# Design review: an antibody Fv against UPF0235 protein A3B15_03055

An arginine near the C-terminus of the target, UPF0235 protein A3B15_03055, was the landmark of this site. It stood on a strand, close to the terminal tyrosine, and both chains of the starting antibody reached it.

Target sequence: MNLRIRVLPSAKQTQIVEEKGNYLKIKLHSPAREGKANKELIEVLADKFKVSKSRVEIIKGLAVKDKVVRIY

Starting design: VH: QVQLVQSGAEVKKPGASVKVSCKASGYTFTKYHMHWVRQAPGQGLEWMGYIRPKVGYTKYNEKFRGKATMTSDTSASTAYMELSSLRSDDTAVYYCAREEPGSLAMAYWGQGTTVTVSS VL: DIVMTQSPSTLSASVGDRVTITCKASQDVGDELAWYQQKPGKAPKLLISDANKLQSGVPSRFSGSGSGTEFTLTISSLQPDDFATYFCQQDFFDPYTFGQGTKLEIK

In silico complex, binder last:
């Protein structure tokens, strides 16, 4: 399953703020530094879809706010 | 340079099976997903599924569940697709193609393997 | 499954013509749309990814546009090497469906 994710980093709290079909807009507490925000995104999606983190892969947009993520 | 080389053409009778190979070179085989696409004579392209070689995860187009089995051998950098219980309408060219992580499109394709099923 | 509908099915044109090929998706696929060129007996060749990203080594006379459900491939000045069949593909929703193809023929 592929998801299109719009990430808003450095938020006061982490939350999914919009969900429409396979589109999610997600606020992340972690800063815009790619390693930290990307790691938190994987954790949020793993928890939401009840899968291990190894089943969540950012396949597109590692360095940008608009991402495509695959859930296995 | 990235290269995908497929096994040669096959002629089979109905009820047989065939295993098509796709040998990859010029990149780290386990870092990229491998897709399979078929094209029946005079027809368009059909996506069959992909394999994630690192862990052996497969995703099939529902149309090909039970018909196709995708595997890989990471030590040989080779993907395989086996077709079972062949019928005449399985006659097609079968392609392997590498998914590009940045675009999800398939920039590198094998040369195709023609499978002909005739009685 | 997402249905990808190409038009026209066949297009006759002359060298130097500007041609356009349209692809419509049955659902919003964002920009997850690729265009491929295929010549007889050969594997498809990727021309455009992400609706409008020209693949390395593809001539600049090729361009793509659109997002969501409607996409266009344009060849600004047709060359002899461009007579082929063209396919769109959405690569967001499983299964990753192709259009039926557009055969571009010499007039």

All structures and outcomes here were predicted by computation, and none was checked by experiment. Numbering is sequential along each chain and follows no antibody scheme. Binder residues are labelled heavy or light, and the parent is the best design at the time of each trial.

At the start, the heavy chain met target R70, Y72 and I59. Light D31, E32 and D50 formed salt bridges with target K60, while light CDR3 lay across the target's N-terminal strand.

## The heavy chain around target R70 and Y72

Trial 1 made heavy R52→Y in CDR2, where the arginine had rested against target Y72. As a result of the replacement, predicted affinity decreased, and the parent was kept. The variant could not be placed reliably, so its contacts were unknown. A rigid, neutral ring may have been a poor substitute for a flexible, positive side chain near the target's C-terminus.

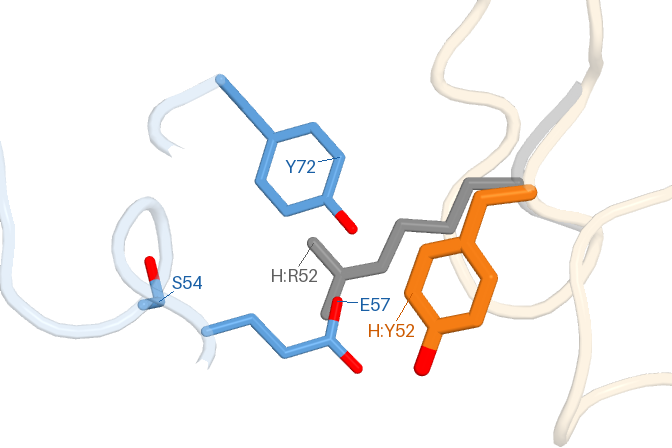
Heavy R52→Y laid onto the parent's pose near target S54, E57 and Y72, with the old side chain gray, the new one orange and target residues blue. Throughout, dashed lines are the polar contacts of just the one model drawn; the discussion ignores those that don't recur across predictions.

Trial 2 made heavy H33→F in CDR1. The histidine had lain against target R70 and Y72 and hydrogen-bonded to both. Owing to this replacement, the modelled complex strengthened greatly, and the variant became the parent. Phenylalanine kept the packing without the hydrogen bonds, and heavy R52 gained a salt bridge to target E57. The larger, nonpolar ring probably suited the flat faces of arginine and tyrosine, and cost less to take out of water.

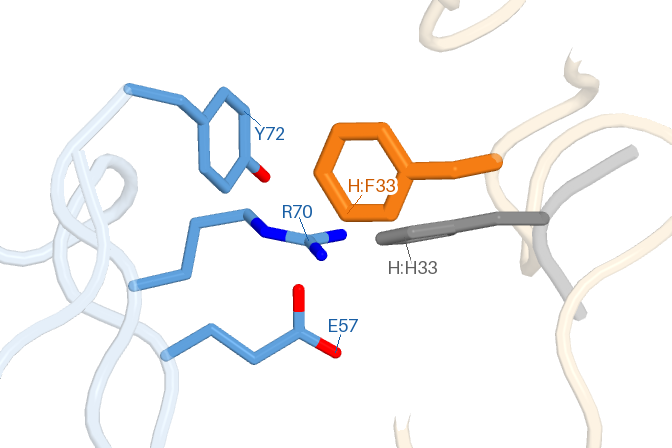
Heavy H33→F with target E57, R70 and Y72.

Trial 3 made heavy V55→D, at a CDR2 position that had only grazed target Y72. With this replacement, the predicted affinity of the binder for the target fell, so valine stayed. Aspartate found no lasting partner, heavy Y50 lost its packing against target R70, and the bridge from heavy R52 to target E57 disappeared. The added negative charge may have competed for heavy R52 or been repelled by target E57.

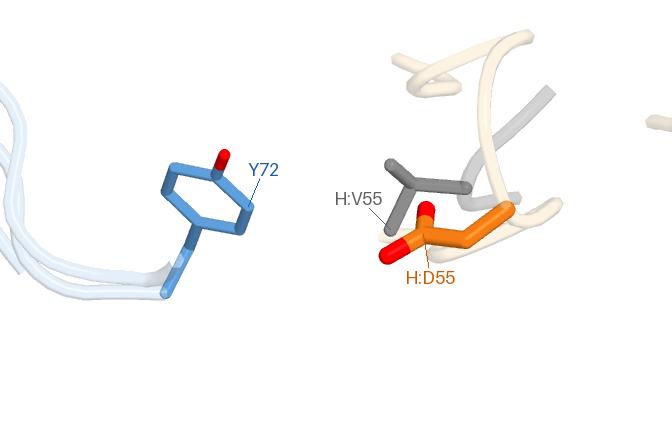
Heavy V55→D beside target Y72.

Trial 4 made heavy R52→K. In this parent, the arginine had bridged to target E57 and had both packed against and hydrogen-bonded to target Y72. Computed target engagement improved relative to the parent, and lysine was carried forward. It kept the hydrogen bond but gave up the bridge and the packing. Elsewhere, light D50 settled against target K60 and heavy Y50 lost its packing with target R70. These contacts did not readily explain the gain, though a slimmer positive group may have fitted better.

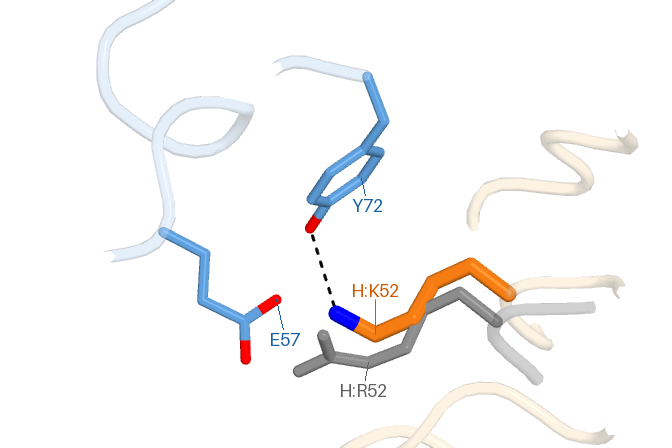
Heavy R52→K with target E57 and Y72.

Trial 5 made heavy E99→D, shortening the CDR3 residue that had formed a salt bridge with target R70. The prediction was a large regression from the parent, which was retained. No dependable binding geometry emerged. Since the charge was unchanged, the likely problem was reach, aspartate being one methylene shorter than glutamate.

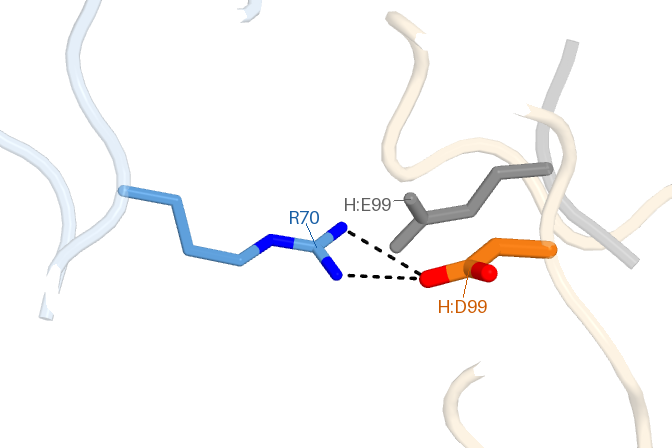
Heavy E99→D beside target R70.

## Light CDR3 at the target's N-terminus

Trial 6 combined light D94→E and light Y96→Q. The aspartate had made no persistent contact, and the tyrosine had hydrogen-bonded to target N2. Predicted affinity for the pair was improved, and both replacements entered the parent. Light E94 hydrogen-bonded to the backbone of target M1, while light Q96 had no stable target partner. The longer acid plausibly spanned a gap that aspartate could not, but neither replacement was made alone, so the gain belonged to the pair.

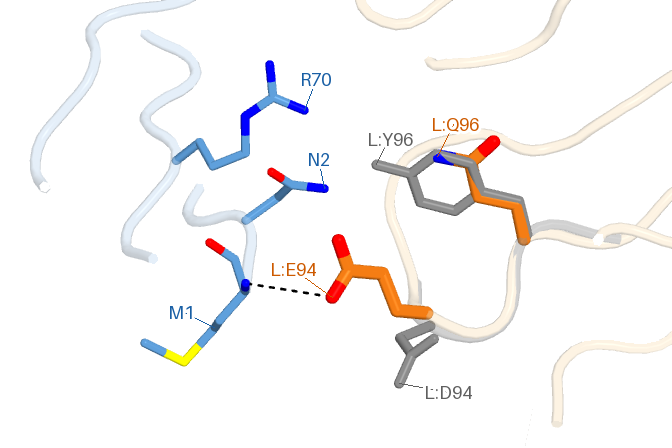
Light D94→E and Y96→Q with target M1, N2 and R70.

## The flanks at target Y72, N22 and M1

Trial 7 made heavy K52→N. In the new parent, the lysine had leaned on target Y72 as well as hydrogen-bonding to it. As a result of the replacement, expected affinity decreased sharply, and lysine stayed. The variant's placement was too uncertain to interpret. Together with the tyrosine result, this suggested that the position needed length and positive charge beyond a simple ability to hydrogen-bond.

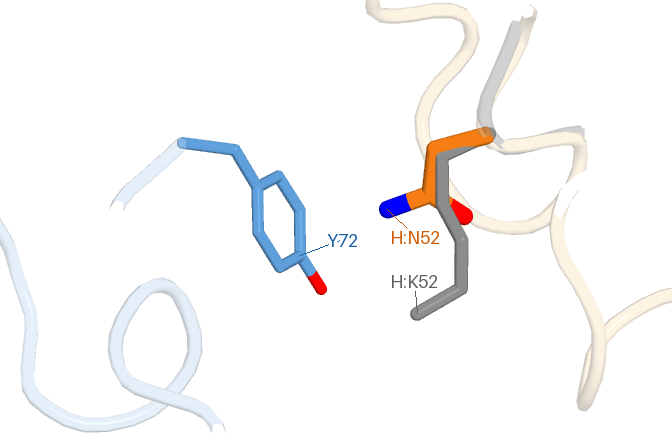
Heavy K52→N laid onto the parent's pose beside target Y72.

Trial 8 combined heavy V55→E and light F93→T. The valine had brushed target R55 and Y72, and the phenylalanine had rested on target N22 in a loop. Owing to the pair, the modelled complex weakened greatly, and neither was kept. Heavy E55 packed against target R55 and Y72, but light T93 held no regular contact. Heavy K52 lost its hydrogen bond to target Y72, and light D31 its bridge to target K60. Losing the ring, adding an acid to heavy CDR2, or both could have been responsible.

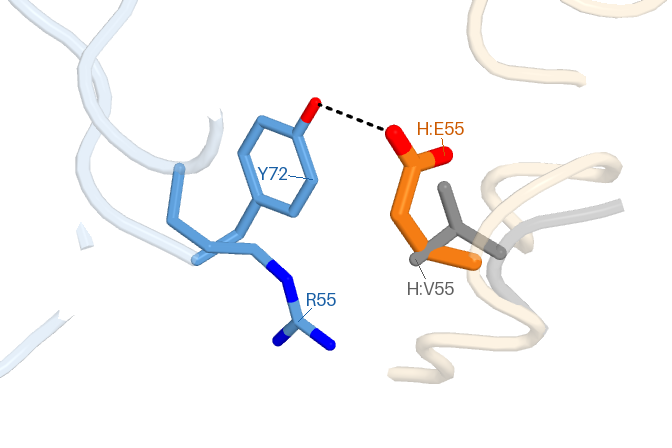
Heavy V55→E with target R55 and Y72.

Trial 9 made heavy Y57→W, enlarging a CDR2 ring that had lain against target Y72. With tryptophan there, predicted affinity fell, and the parent stood. The new ring reached target R55 in a helix as well as Y72. Heavy Y50 gained packing with target R70, and heavy L104 with target V68. Heavy K52 exchanged its hydrogen bond to target Y72 for a bridge to target E57. The bulkier ring may have nudged its neighbours into a less favorable arrangement despite the wider contact.

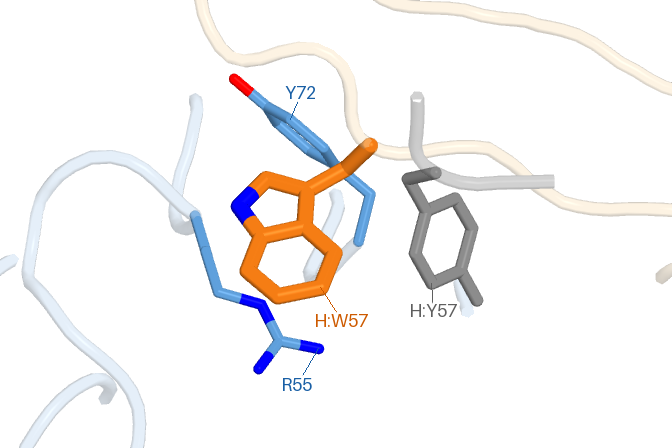
Heavy Y57→W with target R55 and Y72.

Trial 10 made light F93→I, replacing the ring that had covered target N22. Computed engagement was much reduced relative to the parent, so phenylalanine remained. There was no trustworthy pose to inspect. Isoleucine, like the earlier threonine, branches next to the backbone and has no flat face, so shape probably mattered here beyond hydrophobicity.

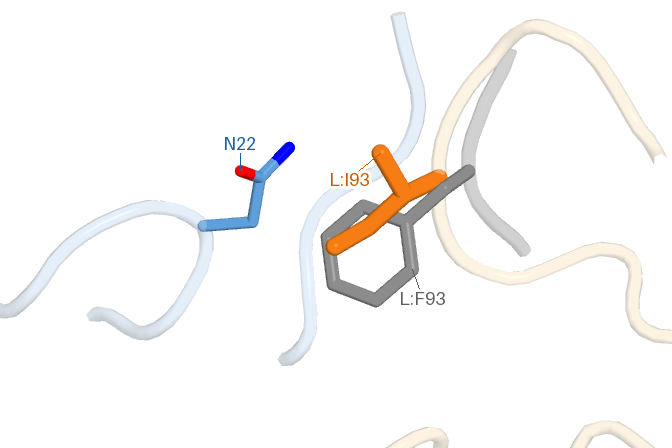
Light F93→I laid onto the parent's pose beside target N22.

Trial 11 made light E94→H, where glutamate had hydrogen-bonded to the backbone of target M1. This was a predicted regression from the parent and was dropped. Histidine only skimmed target M1 and N2. Light E32 gained packing against target K60, but light V29 lost a backbone hydrogen bond to target R4. A long, flexible acid seemed to suit the target's N-terminus better than a ring did.

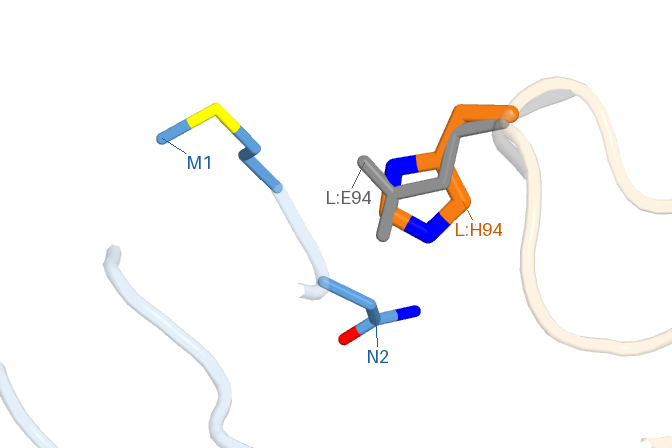
Light E94→H with target M1 and N2.

## The strand face from target R4 to R70

Trial 12 combined heavy F33→Y and heavy L104→I. The phenylalanine had packed against target R70 and Y72, and the CDR3 leucine against target I59. Predicted affinity for the pair was severely compromised, and the parent was unchanged. Both kept their packing, while heavy Y33 added hydrogen bonds to target E57 and Y72 and heavy I104 reached target V68. Heavy Y50 met target R70, light E32 bridged to target R4, and heavy K52 left target Y72 for E57. The richer contacts did not explain the loss, though burying a hydroxyl or moving the leucine's branch point might have carried a cost.

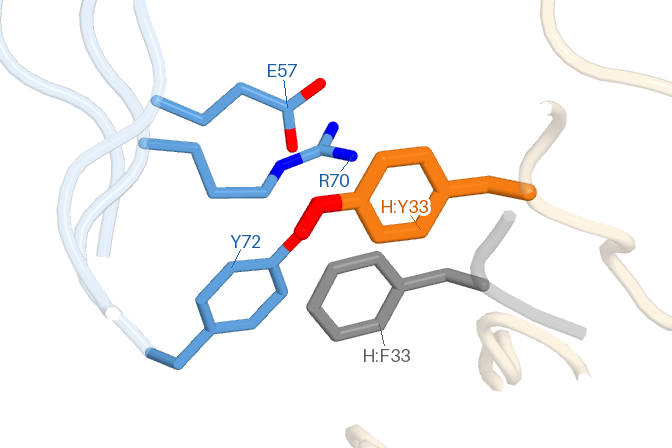
Heavy F33→Y with target E57, R70 and Y72.

Trial 13 made light F92→D. This CDR3 phenylalanine had nestled among target N2, L3, R4, N22 and V68, with a backbone hydrogen bond to N2. As a result of the replacement, computed affinity decreased steeply, and the ring stayed. Aspartate packed and formed a salt bridge with target R4 and hydrogen-bonded to target N22, but abandoned the rest of the patch. Heavy K52 lost its packing with target Y72, light V29 its bond to target R4, and light D31 its bridge to target K60. The new polar bonds apparently could not repay the loss of broad aromatic packing.

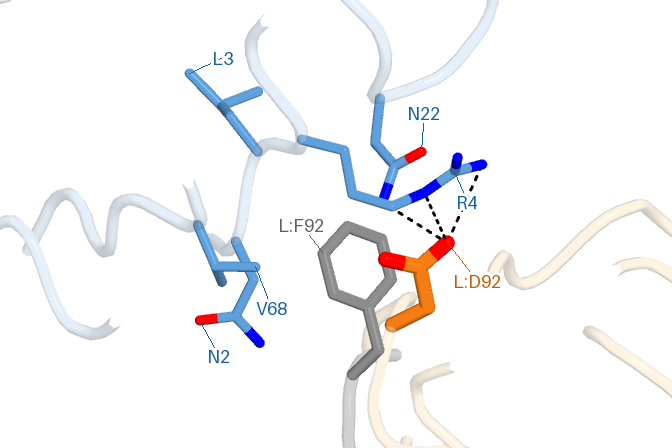
Light F92→D with target N2, L3, R4, N22 and V68.

Trial 14 combined heavy F33→E and light G30→D. The ring had lain against target R70 and Y72, while the CDR1 glycine had scarcely reached target R4. Owing to these replacements, the predicted complex weakened greatly, and both were discarded. No reliable pose was found. Although each acid was placed near a target arginine, losing the ring and adding charge near target E57 may have outweighed any attraction. The two effects could not be separated.

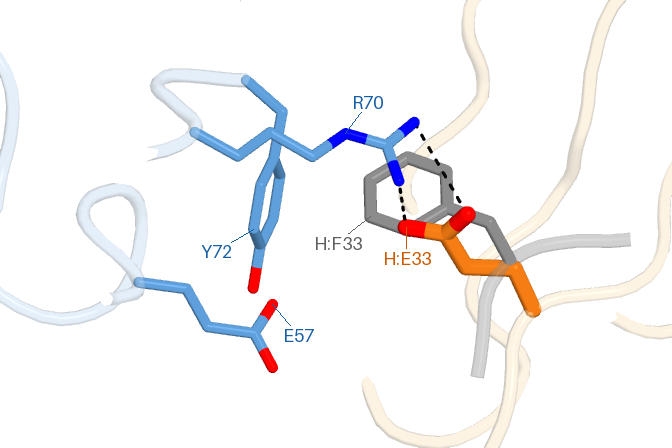
Heavy F33→E with target E57, R70 and Y72.

Trial 15 made heavy L104→V, shortening the side chain that had rested on target I59. With valine, the binder's expected affinity fell a long way, and leucine was retained. Valine made only glancing contact with target I59 and R70. Light E32 gained a bridge to target R4, but light V29 lost its bond there, and heavy K52 no longer packed against target Y72. Leucine's reach and shape probably both mattered, which would also fit the earlier trial containing isoleucine.

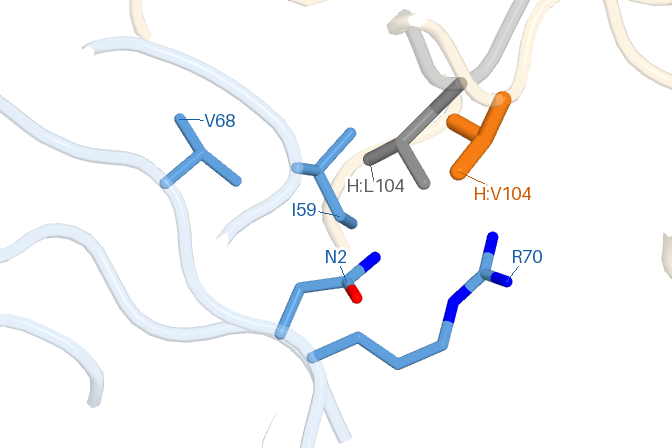
Heavy L104→V with target N2, I59, V68 and R70.

Trial 16 combined light G30→D and light F92→G. The glycine had been at the fringe of target R4, and the phenylalanine had covered target N2, L3, R4, N22 and V68. Modelled engagement was greatly reduced relative to the parent, and neither replacement was kept. Light D30 bridged to target R4, but light G92 merely brushed target N2 and R4, and light V29 lost its bond to R4. Heavy Y50, K52 and V55 gained contacts with target R70, E57 and R55, respectively. Given trial 13, the missing ring was a likely cause, although the effect of light D30 alone remained unknown.

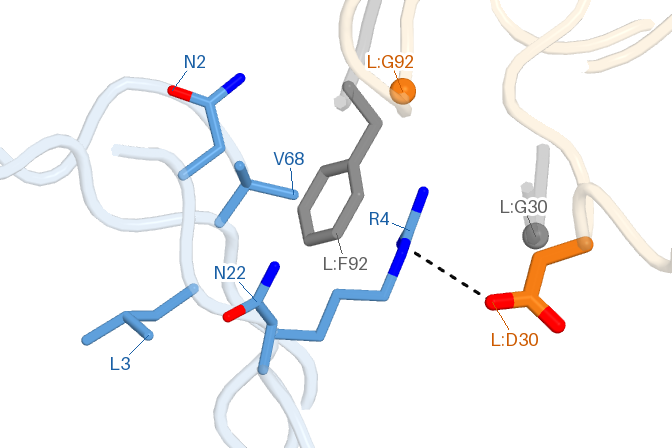
Light F92→G and G30→D with target N2, L3, R4, N22 and V68.

Trial 17 made heavy E99→L, putting a nonpolar side chain in place of the acid paired with target R70. The result was a predicted regression from the parent, and glutamate stayed. Leucine hardly met target R70, while heavy K52 bridged to target E57 and heavy L104 packed against target N2. The lost salt bridge was the probable cost. The contacts did not show why aspartate, which kept the charge, had fared worse still.

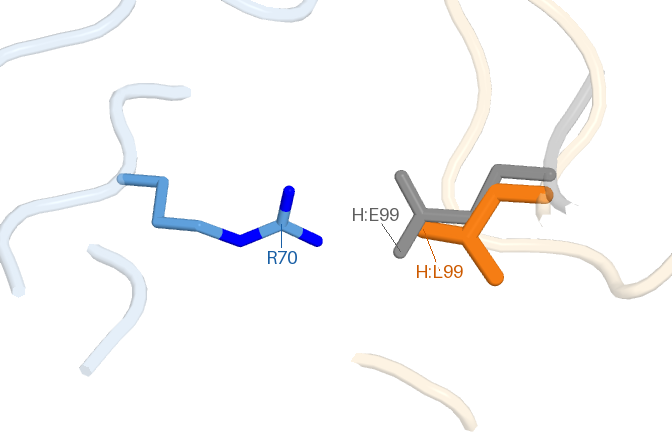
Heavy E99→L beside target R70.

## The interface as a whole

The best design came from trial 6 and carried heavy H33→F, heavy R52→K, light D94→E and light Y96→Q. It was predicted to bind far better than the starting design, and its interface was modelled with confidence.

Final design: VH: QVQLVQSGAEVKKPGASVKVSCKASGYTFTKYFMHWVRQAPGQGLEWMGYIKPKVGYTKYNEKFRGKATMTSDTSASTAYMELSSLRSDDTAVYYCAREEPGSLAMAYWGQGTTVTVSS VL: DIVMTQSPSTLSASVGDRVTITCKASQDVGDELAWYQQKPGKAPKLLISDANKLQSGVPSRFSGSGSGTEFTLTISSLQPDDFATYFCQQDFFEPQTFGQGTKLEIK

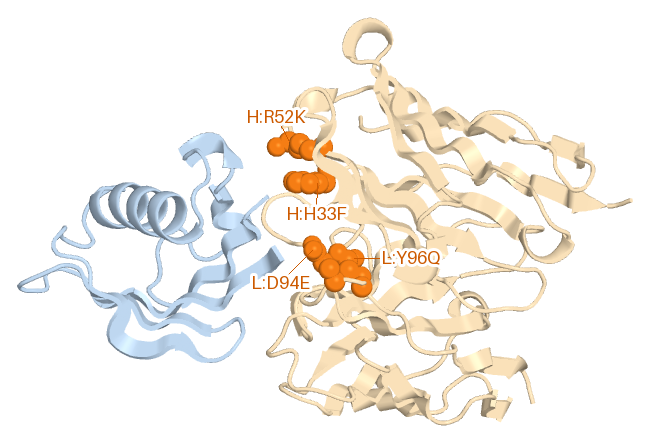
The whole final complex, with the target pale blue, the binder pale orange and the side chains that differ from the start as orange spheres.

On the heavy chain, the predictions favored phenylalanine at 33 against target R70 and Y72, glutamate at 99 to reach target R70, and leucine at 104 on target I59. Beside target Y72, they favored lysine at heavy 52 and tyrosine over tryptophan at heavy 57. On the light chain, they favored phenylalanines at 92 and 93, covering the target's N-terminal strand and N22, and glutamate at 94 for target M1, introduced together with glutamine at 96. Light D31, E32 and D50 surrounded target K60 with negative charge but were never varied.

The predictions disfavored removing those phenylalanine rings, shortening heavy K52, E99 or L104, and placing an acid at heavy 55. Extra contacts were a poor guide: the bridge from heavy K52 to target E57 appeared only in variants that fell behind their parent. Overall, the modelled site favored well-fitted nonpolar side chains, backed by charged ones long enough to reach their partners.